Engineer: What surface does this minibinder cover?

Analyst: A helix, a strand and nearby loops on a LicD/FKTN/FKRP nucleotidyltransferase domain-containing protein from Dibothriocephalus latus. The interfaces are modelled, and the effects on binding are predicted from them, not measured.

Engineer: The target sequence is MGAPGTNQMPWEPQHSARQMRTQWQLFSIFEDVMEELHLSDKWMIWGGSLVGSFRHHDNIPWDDDLDILVDSKVRRKLWRKMRKLAPEIIIRANGRRDKIHAKLIEPSNTLRDVEGSRQLHPYGYGWPFLDIGYYSTNATHLQELA

The starting binder, 80 residues long, is HSSERVYEAFERVTVDFDKDDDEFERRRKIYLFVRFLLFQFRRKFGATGVAIKMQRISENEVRVTLFGGNVIVTVELELR

Computed backbone of the complex, before any changes:
């Protein structure tokens, strides 16, 4: 199988074993960071399938269509902590989202099944990544939760 | 239309780990279980958008709350 970003047949597995491990490690680290910052109540997982978004720009195959949404008011705290984790964990801004990815795989390593993230030239960040969206409290959000 | 009514449910579930699972594998299993809960929630209640809150209660307990439409389901995971 080719490197990330190489299309495969839709019915084939999209992640290698180490790519999947990298994805789960990113989520685990994010969860630990938010807990350490006492911000466990400031994020949620969003499973929206009908929301029109630019997820097609990040059309990288993985098993999961779950998004992470973080309270926009705590973005600066998240960034301050995440920057200290470089280069093992890297956070990059991309549009209205942030991408958290693992240590970049050296370009000379062309193996598909390797831990870490591979730089995606068009986007300025690596894959696998954790996609972080932001929300703000508003009347609609309060009505849905109350 | 009719007034909205909030349906709430609470469940407690045990998640068993293998003796050889390291911290990475344990967290992966929890996340996969949350994904399974999302799938069941969508099938049972038909919600198109679902918010999921995860809260670590203790070393061995995680509370997962799913919100969709007028439904709120709280699942407390006992980790063993």
């Amino acid at each position: 199988m080719g490197a990330p970003g190489t299309n495969q047949m839709p019915w084939e597995p999209q992640h290698s074993a180490r790519q999947m491990r990298t994805q789960w490690q990113l989520f685990s680290i994010f969860e630990d960071v938010m807990e350490e910052l006492h911000l466990s109540d400031k994020w949620m997982i969003w499973g929206g399938s009908l929301v029109g978004s630019f997820r097609h720009h990040d059309n990288i195959p993985w098993d999961d269509d779950l998004d992470i949404l973080v309270d926009s008011k705590v973005r600066r705290k998240l960034w301050r902590k995440m920057r200290k984790l470089a280069p093992e964990i890297i956070i990059r801004a991309n549009g209205r989202r942030d991408k958290i990815h693992a240590k970049l795989i050296e370009p000379s390593n062309t193996l598909r099944d390797v831990e870490g993230s591979r730089q995606l030239h068009p986007y300025g960040y690596g894959w696998p990544f954790l996609d972080i969206g932001y929300y703000s409290t508003n009347a609609t959000h309060l009505q849905e939760l109350a | 239309h009719s007034s909205e009514r909030v349906y709430e449910a609470f469940e407690r579930v045990t998640v068993d780990f293998d003796k050889d699972d390291d911290e990475f594998e344990r967290r992966r299993k929890i996340y996969l279980f949350v994904r399974f809960l999302l799938f069941q929630f969508r099938r049972k209640f038909g919600a198109t958008g679902v918010a999921i809150k995860m809260q670590r209660i203790s070393e061995n307990e995680v509370r997962v709350t799913l919100f969709g439409g007028n439904v709120i389901v709280t699942v407390e995971l006992e980790l063993r």

What happens when the binder takes R35M and I52L?

Analyst: This mutant is predicted to bind better and becomes the best design so far. On the binder's first helix, Arg35 lay against target Asp63, whereas Met35 meets target Trp62, a suitably hydrophobic partner. On its second strand, Leu52 keeps the backbone hydrogen bond and packing with target Ile45. The pose shifts, bringing binder Tyr31 and Arg56 to target Glu31. Neither swap can take sole credit.

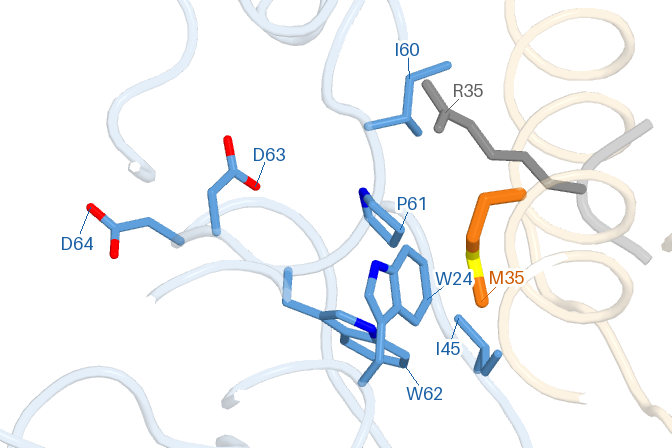
R35M near target Trp62 and Asp63, with the old side chain gray, the new one orange and target residues blue. The close-ups each come from a single predicted structure, whose polar contacts are dashed; the text follows the consensus of the predictions, so the two can differ.

Engineer: Building on that, what about L52G?

Analyst: Predicted binding is greatly reduced. Leucine rested against target Ile45, and with glycine no reliable pose emerges. Losing the side chain probably removes packing and loosens the strand.

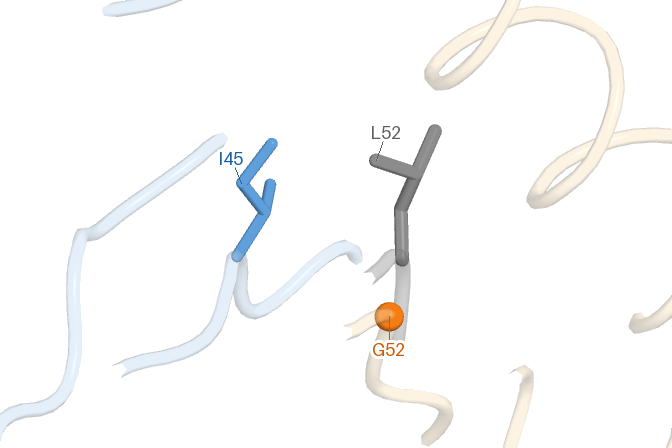
L52G beside target Ile45.

Engineer: And R42Y with L52V?

Analyst: The pair is predicted to be damaging. Binder Arg42, on the helix, hydrogen-bonded to the backbone of target Gly47 and touched target Leu50, while binder Leu52 paired with target Ile45. The mutant's placement is uncertain, so contacts cannot say whether the ring or the shorter valine is responsible.

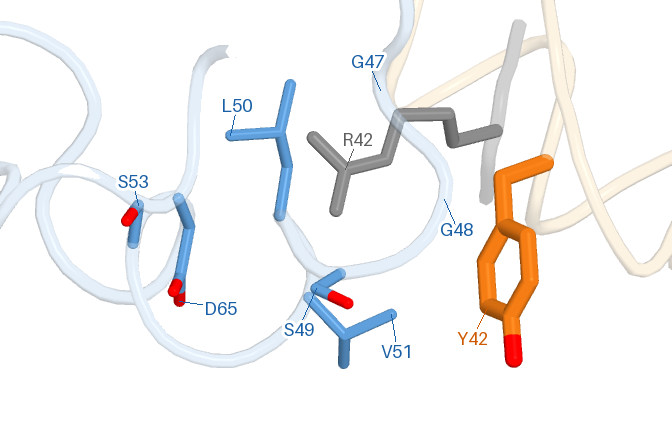
R42Y near target Gly47 and Leu50.

Engineer: How do F39Y and R42M fare?

Analyst: Predicted binding is essentially unchanged, so neither is kept. In a shifted pose, binder position 39, previously without a steady partner, reaches target Phe54. Methionine loses arginine's hydrogen bond to target Gly47 but adds packing against target Val51. Gains and losses may cancel.

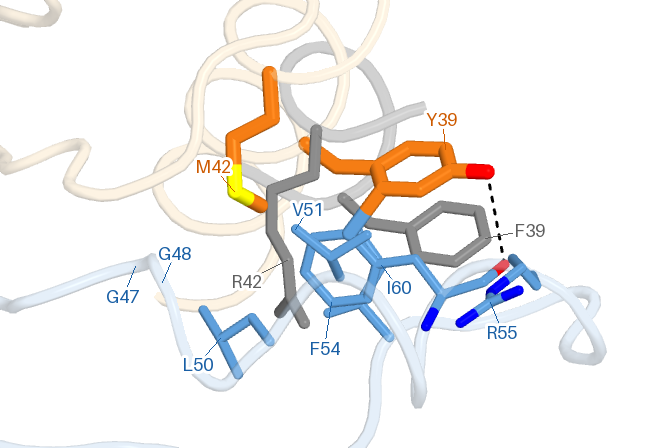
R42M and F39Y near target Gly47, Val51 and Phe54.

Engineer: Earlier in the helix, what about F24V with R28K?

Analyst: That mutant is predicted to bind far worse. Binder Phe24 spanned target Arg21, Trp24 and Gln25, and binder Arg28 leaned on the same tryptophan. Smaller side chains may cover this helix poorly, though there is no dependable pose to confirm it.

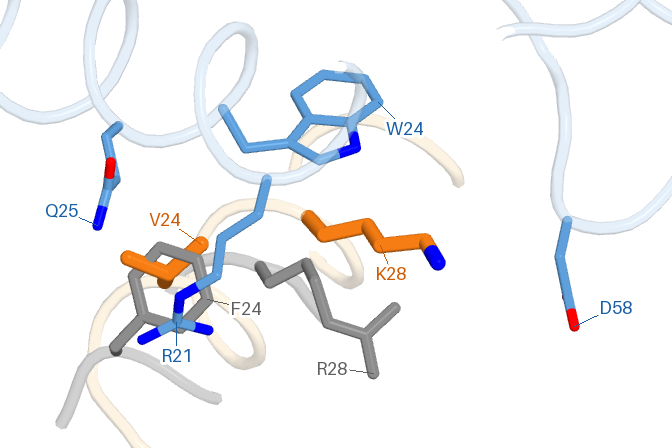
F24V and R28K facing target Arg21, Trp24 and Gln25.

Engineer: What do R28F and R42F do?

Analyst: They reduce predicted binding. The arginines touched target Trp24 and the target loop at Gly47. Phenylalanine cannot supply a side-chain hydrogen bond to that loop, but the new contacts are unresolved and either swap could be responsible.

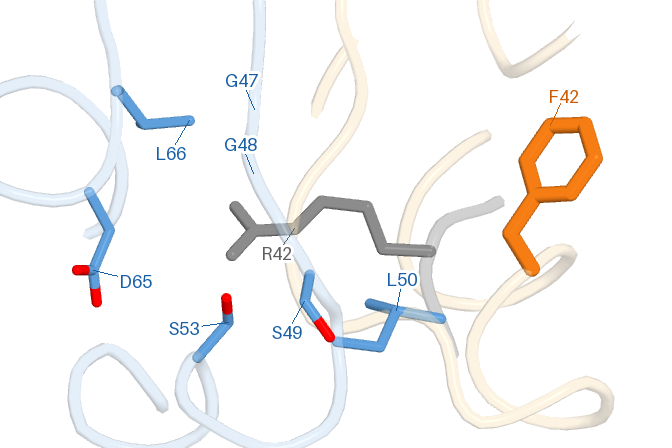
R42F laid onto the earlier design's pose, near target Gly47 and Leu50.

Engineer: And R43E alone?

Analyst: Predicted binding is greatly improved, making this the best design so far. On the binder helix, arginine only grazed target Leu50, and glutamate just brushes target Leu50 and His57. Those contacts don't explain the gain. Reversing a charge in this arginine- and lysine-rich stretch may ease repulsion.

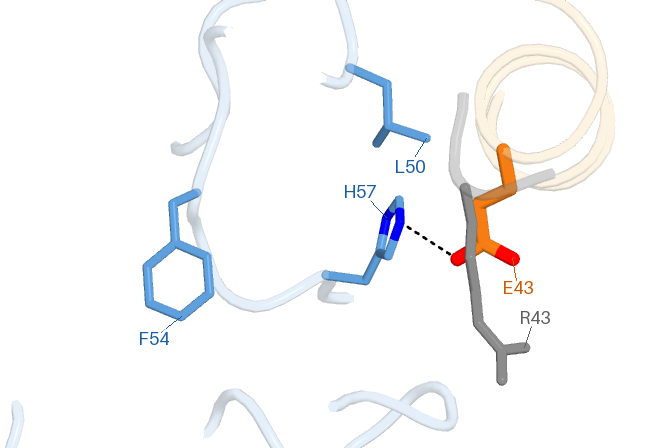
R43E near target Leu50, Phe54 and His57.

Engineer: With that glutamate in place, what about F39Y and Q55V?

Analyst: They are predicted to be tolerated, with no clear gain, and are left behind. Binder Phe39 by now touches target His57 and Leu66. Tyrosine keeps the latter and hydrogen-bonds to target Asp63 and Asp65, while on the strand valine meets target Ser40 as glutamine did. Binder Met54 and Arg56 lose contacts with the target helix, perhaps offsetting the new bonds.

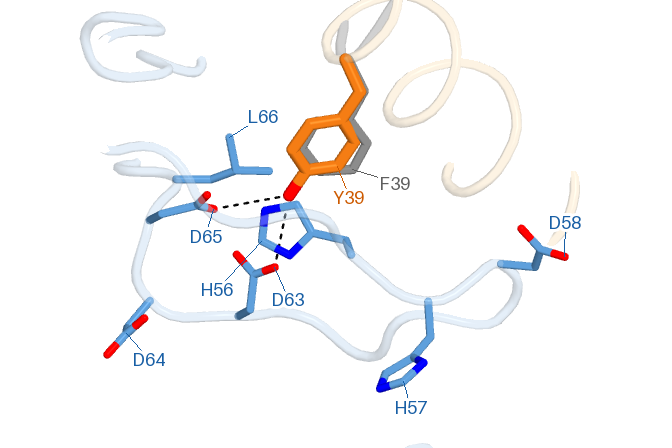
F39Y near target Asp63, Asp65 and Leu66.

Engineer: What does L32V do?

Analyst: It is predicted to bind worse. Either side chain touches target Trp24, but binder Met35 loses target Pro61, and binder Lys53 loses its hydrogen bond to target Asp41. Valine is shorter and less suited to helices, which may disturb the wider fit.

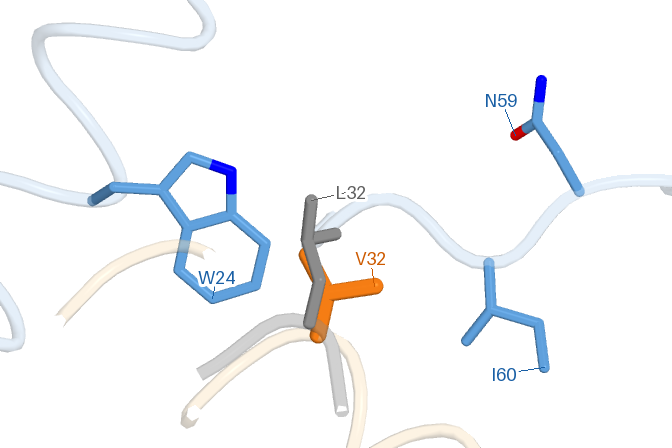
L32V beside target Trp24.

Engineer: How about F24L with G46N?

Analyst: Predicted binding is reduced. Leucine keeps phenylalanine's partners, but the pose moves, and the backbone hydrogen bond between binder Gly46 and target Leu50 disappears. Glycine may permit a useful loop shape, although the two effects can't be separated.

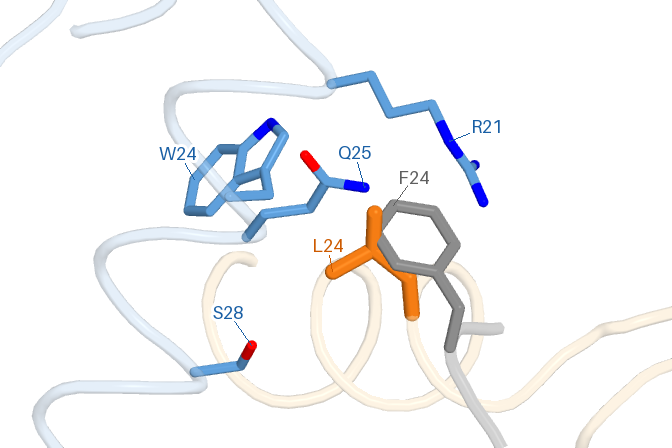
F24L facing target Arg21, Trp24 and Gln25.

Engineer: On the strand, what about V50T and R56D?

Analyst: Together they are predicted to be very damaging. Binder Val50 paired its backbone with target Gly47, and binder Arg56 formed salt bridges with target Glu31 and Asp32. Aspartate would plausibly repel those acids, but the mutant has no trustworthy pose.

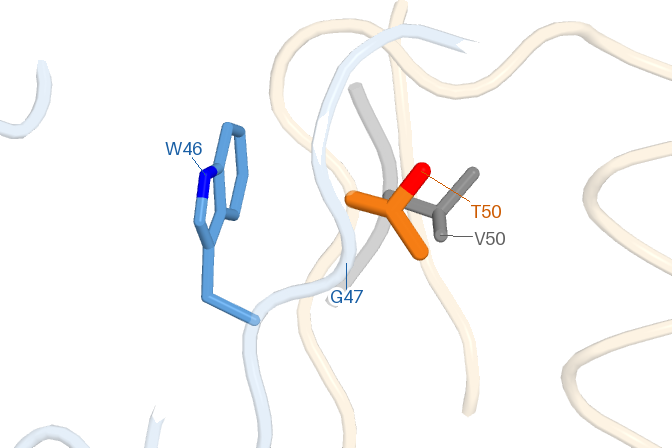
V50T laid onto the earlier design's pose, beside target Trp46 and Gly47.

Engineer: And L32I with E43P?

Analyst: Predicted binding falls sharply. Isoleucine still touches target Trp24, while proline lacks even glutamate's light contacts. The binder shifts, and its Tyr31 loses packing against target Ser28 and Glu31. Proline may distort the helix, though isoleucine could contribute.

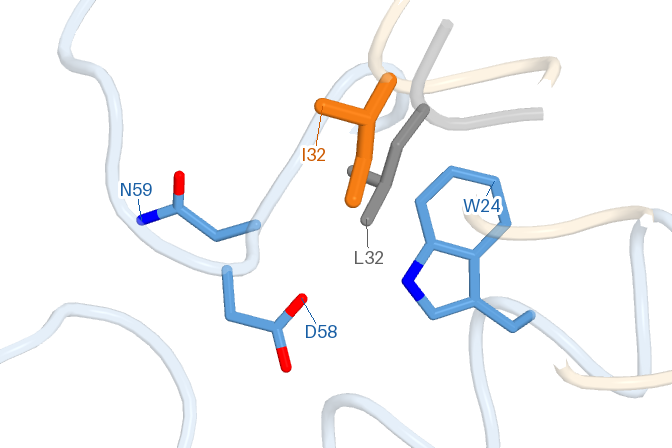
L32I beside target Trp24.

Engineer: What comes of F24Y and M54Q?

Analyst: The mutant is predicted to bind much worse. Binder Phe24 covered the target helix around Trp24, and Met54, on the binder strand, lay against target Glu31 and Trp43. Both swaps add polarity beside tryptophans, a possible cause, but the new arrangement is uncertain.

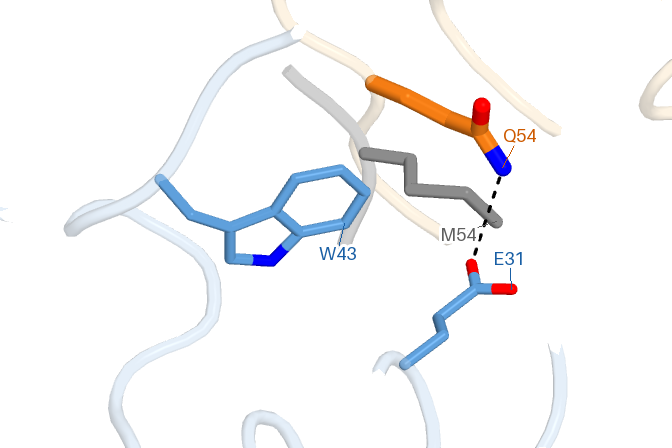
M54Q near target Glu31 and Trp43.

Engineer: And Y31K?

Analyst: This swap is predicted to be severely damaging. From the binder helix, tyrosine contacted target Trp24, Phe27, Ser28 and Glu31, also hydrogen-bonding to that glutamate. Lysine yields no convincing pose. It could pair with the acid, but probably cannot replace the ring's broad packing.

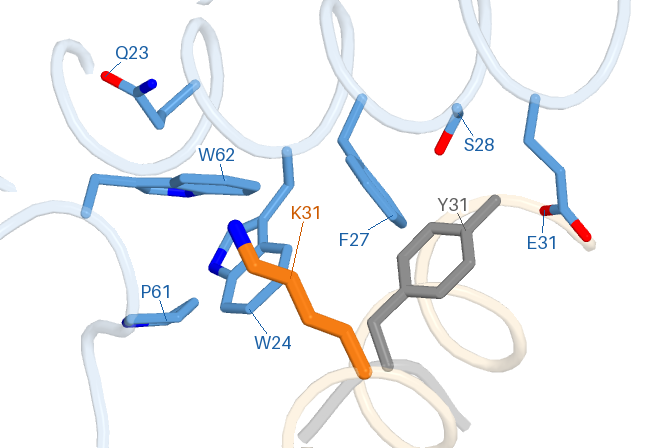
Y31K laid onto the earlier design's pose, near target Trp24, Phe27 and Glu31.

Engineer: What about R42Q with V50A?

Analyst: The pair is predicted to be advantageous and joins the best design so far. Binder Arg42 by this stage only rested against target Leu50. Glutamine keeps that contact and hydrogen-bonds to the backbones of target Gly47, Gly48 and Leu50. An amide both donates and accepts hydrogen bonds, which may suit this loop. Alanine gives up valine's packing but retains backbone pairing with target Gly47. Binder Phe36, Leu38 and Phe39 also gain loop contacts, while some packing elsewhere is lost. Neither swap is tested alone.

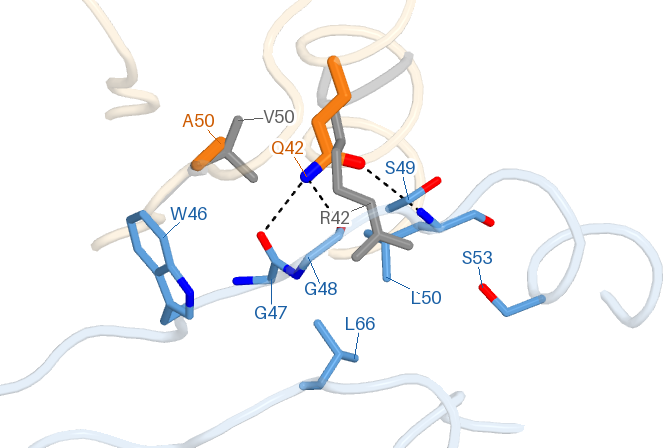
R42Q and V50A near target Gly47, Gly48 and Leu50.

Engineer: From there, what does M35Q do?

Analyst: It greatly reduces predicted binding. Methionine nestled among target Phe27, Ile45 and Trp62. Glutamine keeps only the tryptophan of those, adding target Phe54, Leu66 and a hydrogen bond to the backbone of target Ile60. Binder Gln42 also loses its bond to target Leu50. Burying an amide among hydrophobic residues probably costs more than the new contacts repay.

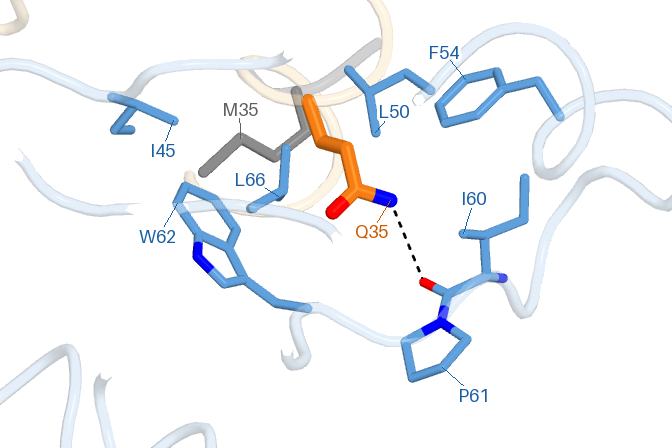
M35Q near target Ile45, Ile60 and Trp62.

Engineer: Which design is best overall?

Analyst: The one carrying R35M, I52L, R43E, R42Q and V50A. It is predicted to bind far better than the start, with a confidently modelled interface.

Its sequence is HSSERVYEAFERVTVDFDKDDDEFERRRKIYLFVMFLLFQFQEKFGATGAALKMQRISENEVRVTLFGGNVIVTVELELR

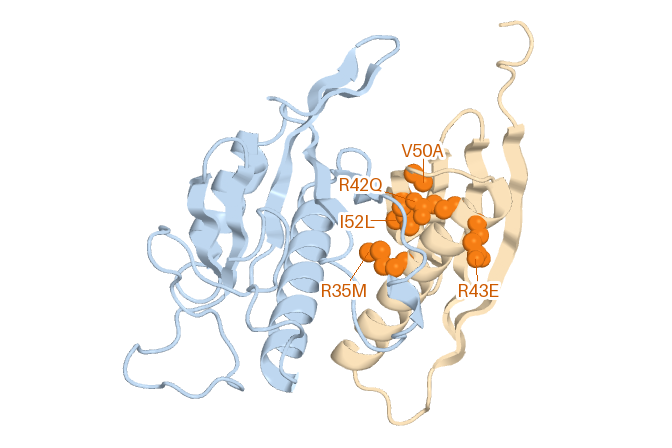
The final complex, with the target pale blue, the binder pale orange and side chains that differ from the start as orange spheres.

Engineer: So what does this target want from a binder?

Analyst: Against the target helix, the predictions favor aromatic and hydrophobic cover from binder Phe24, Tyr31 and Leu32, with binder Arg27 and Arg56 meeting the acidic patch. They favor hydrophobic Met35 on the binder among target Phe27, Ile45 and Trp62, and strand pairing through binder Ala50 and Leu52. Near the target loop, they favor glutamate over arginine at binder position 43, and a hydrogen-bonding Gln42 in company with Ala50.

In the binder, they disfavor glycine at 52, lysine at 31, valine at 32 and glutamine at 35. Rings at 42, proline at 43, aspartate at 56 and replacements for Phe24 also look unfavorable, but that evidence comes only from paired swaps.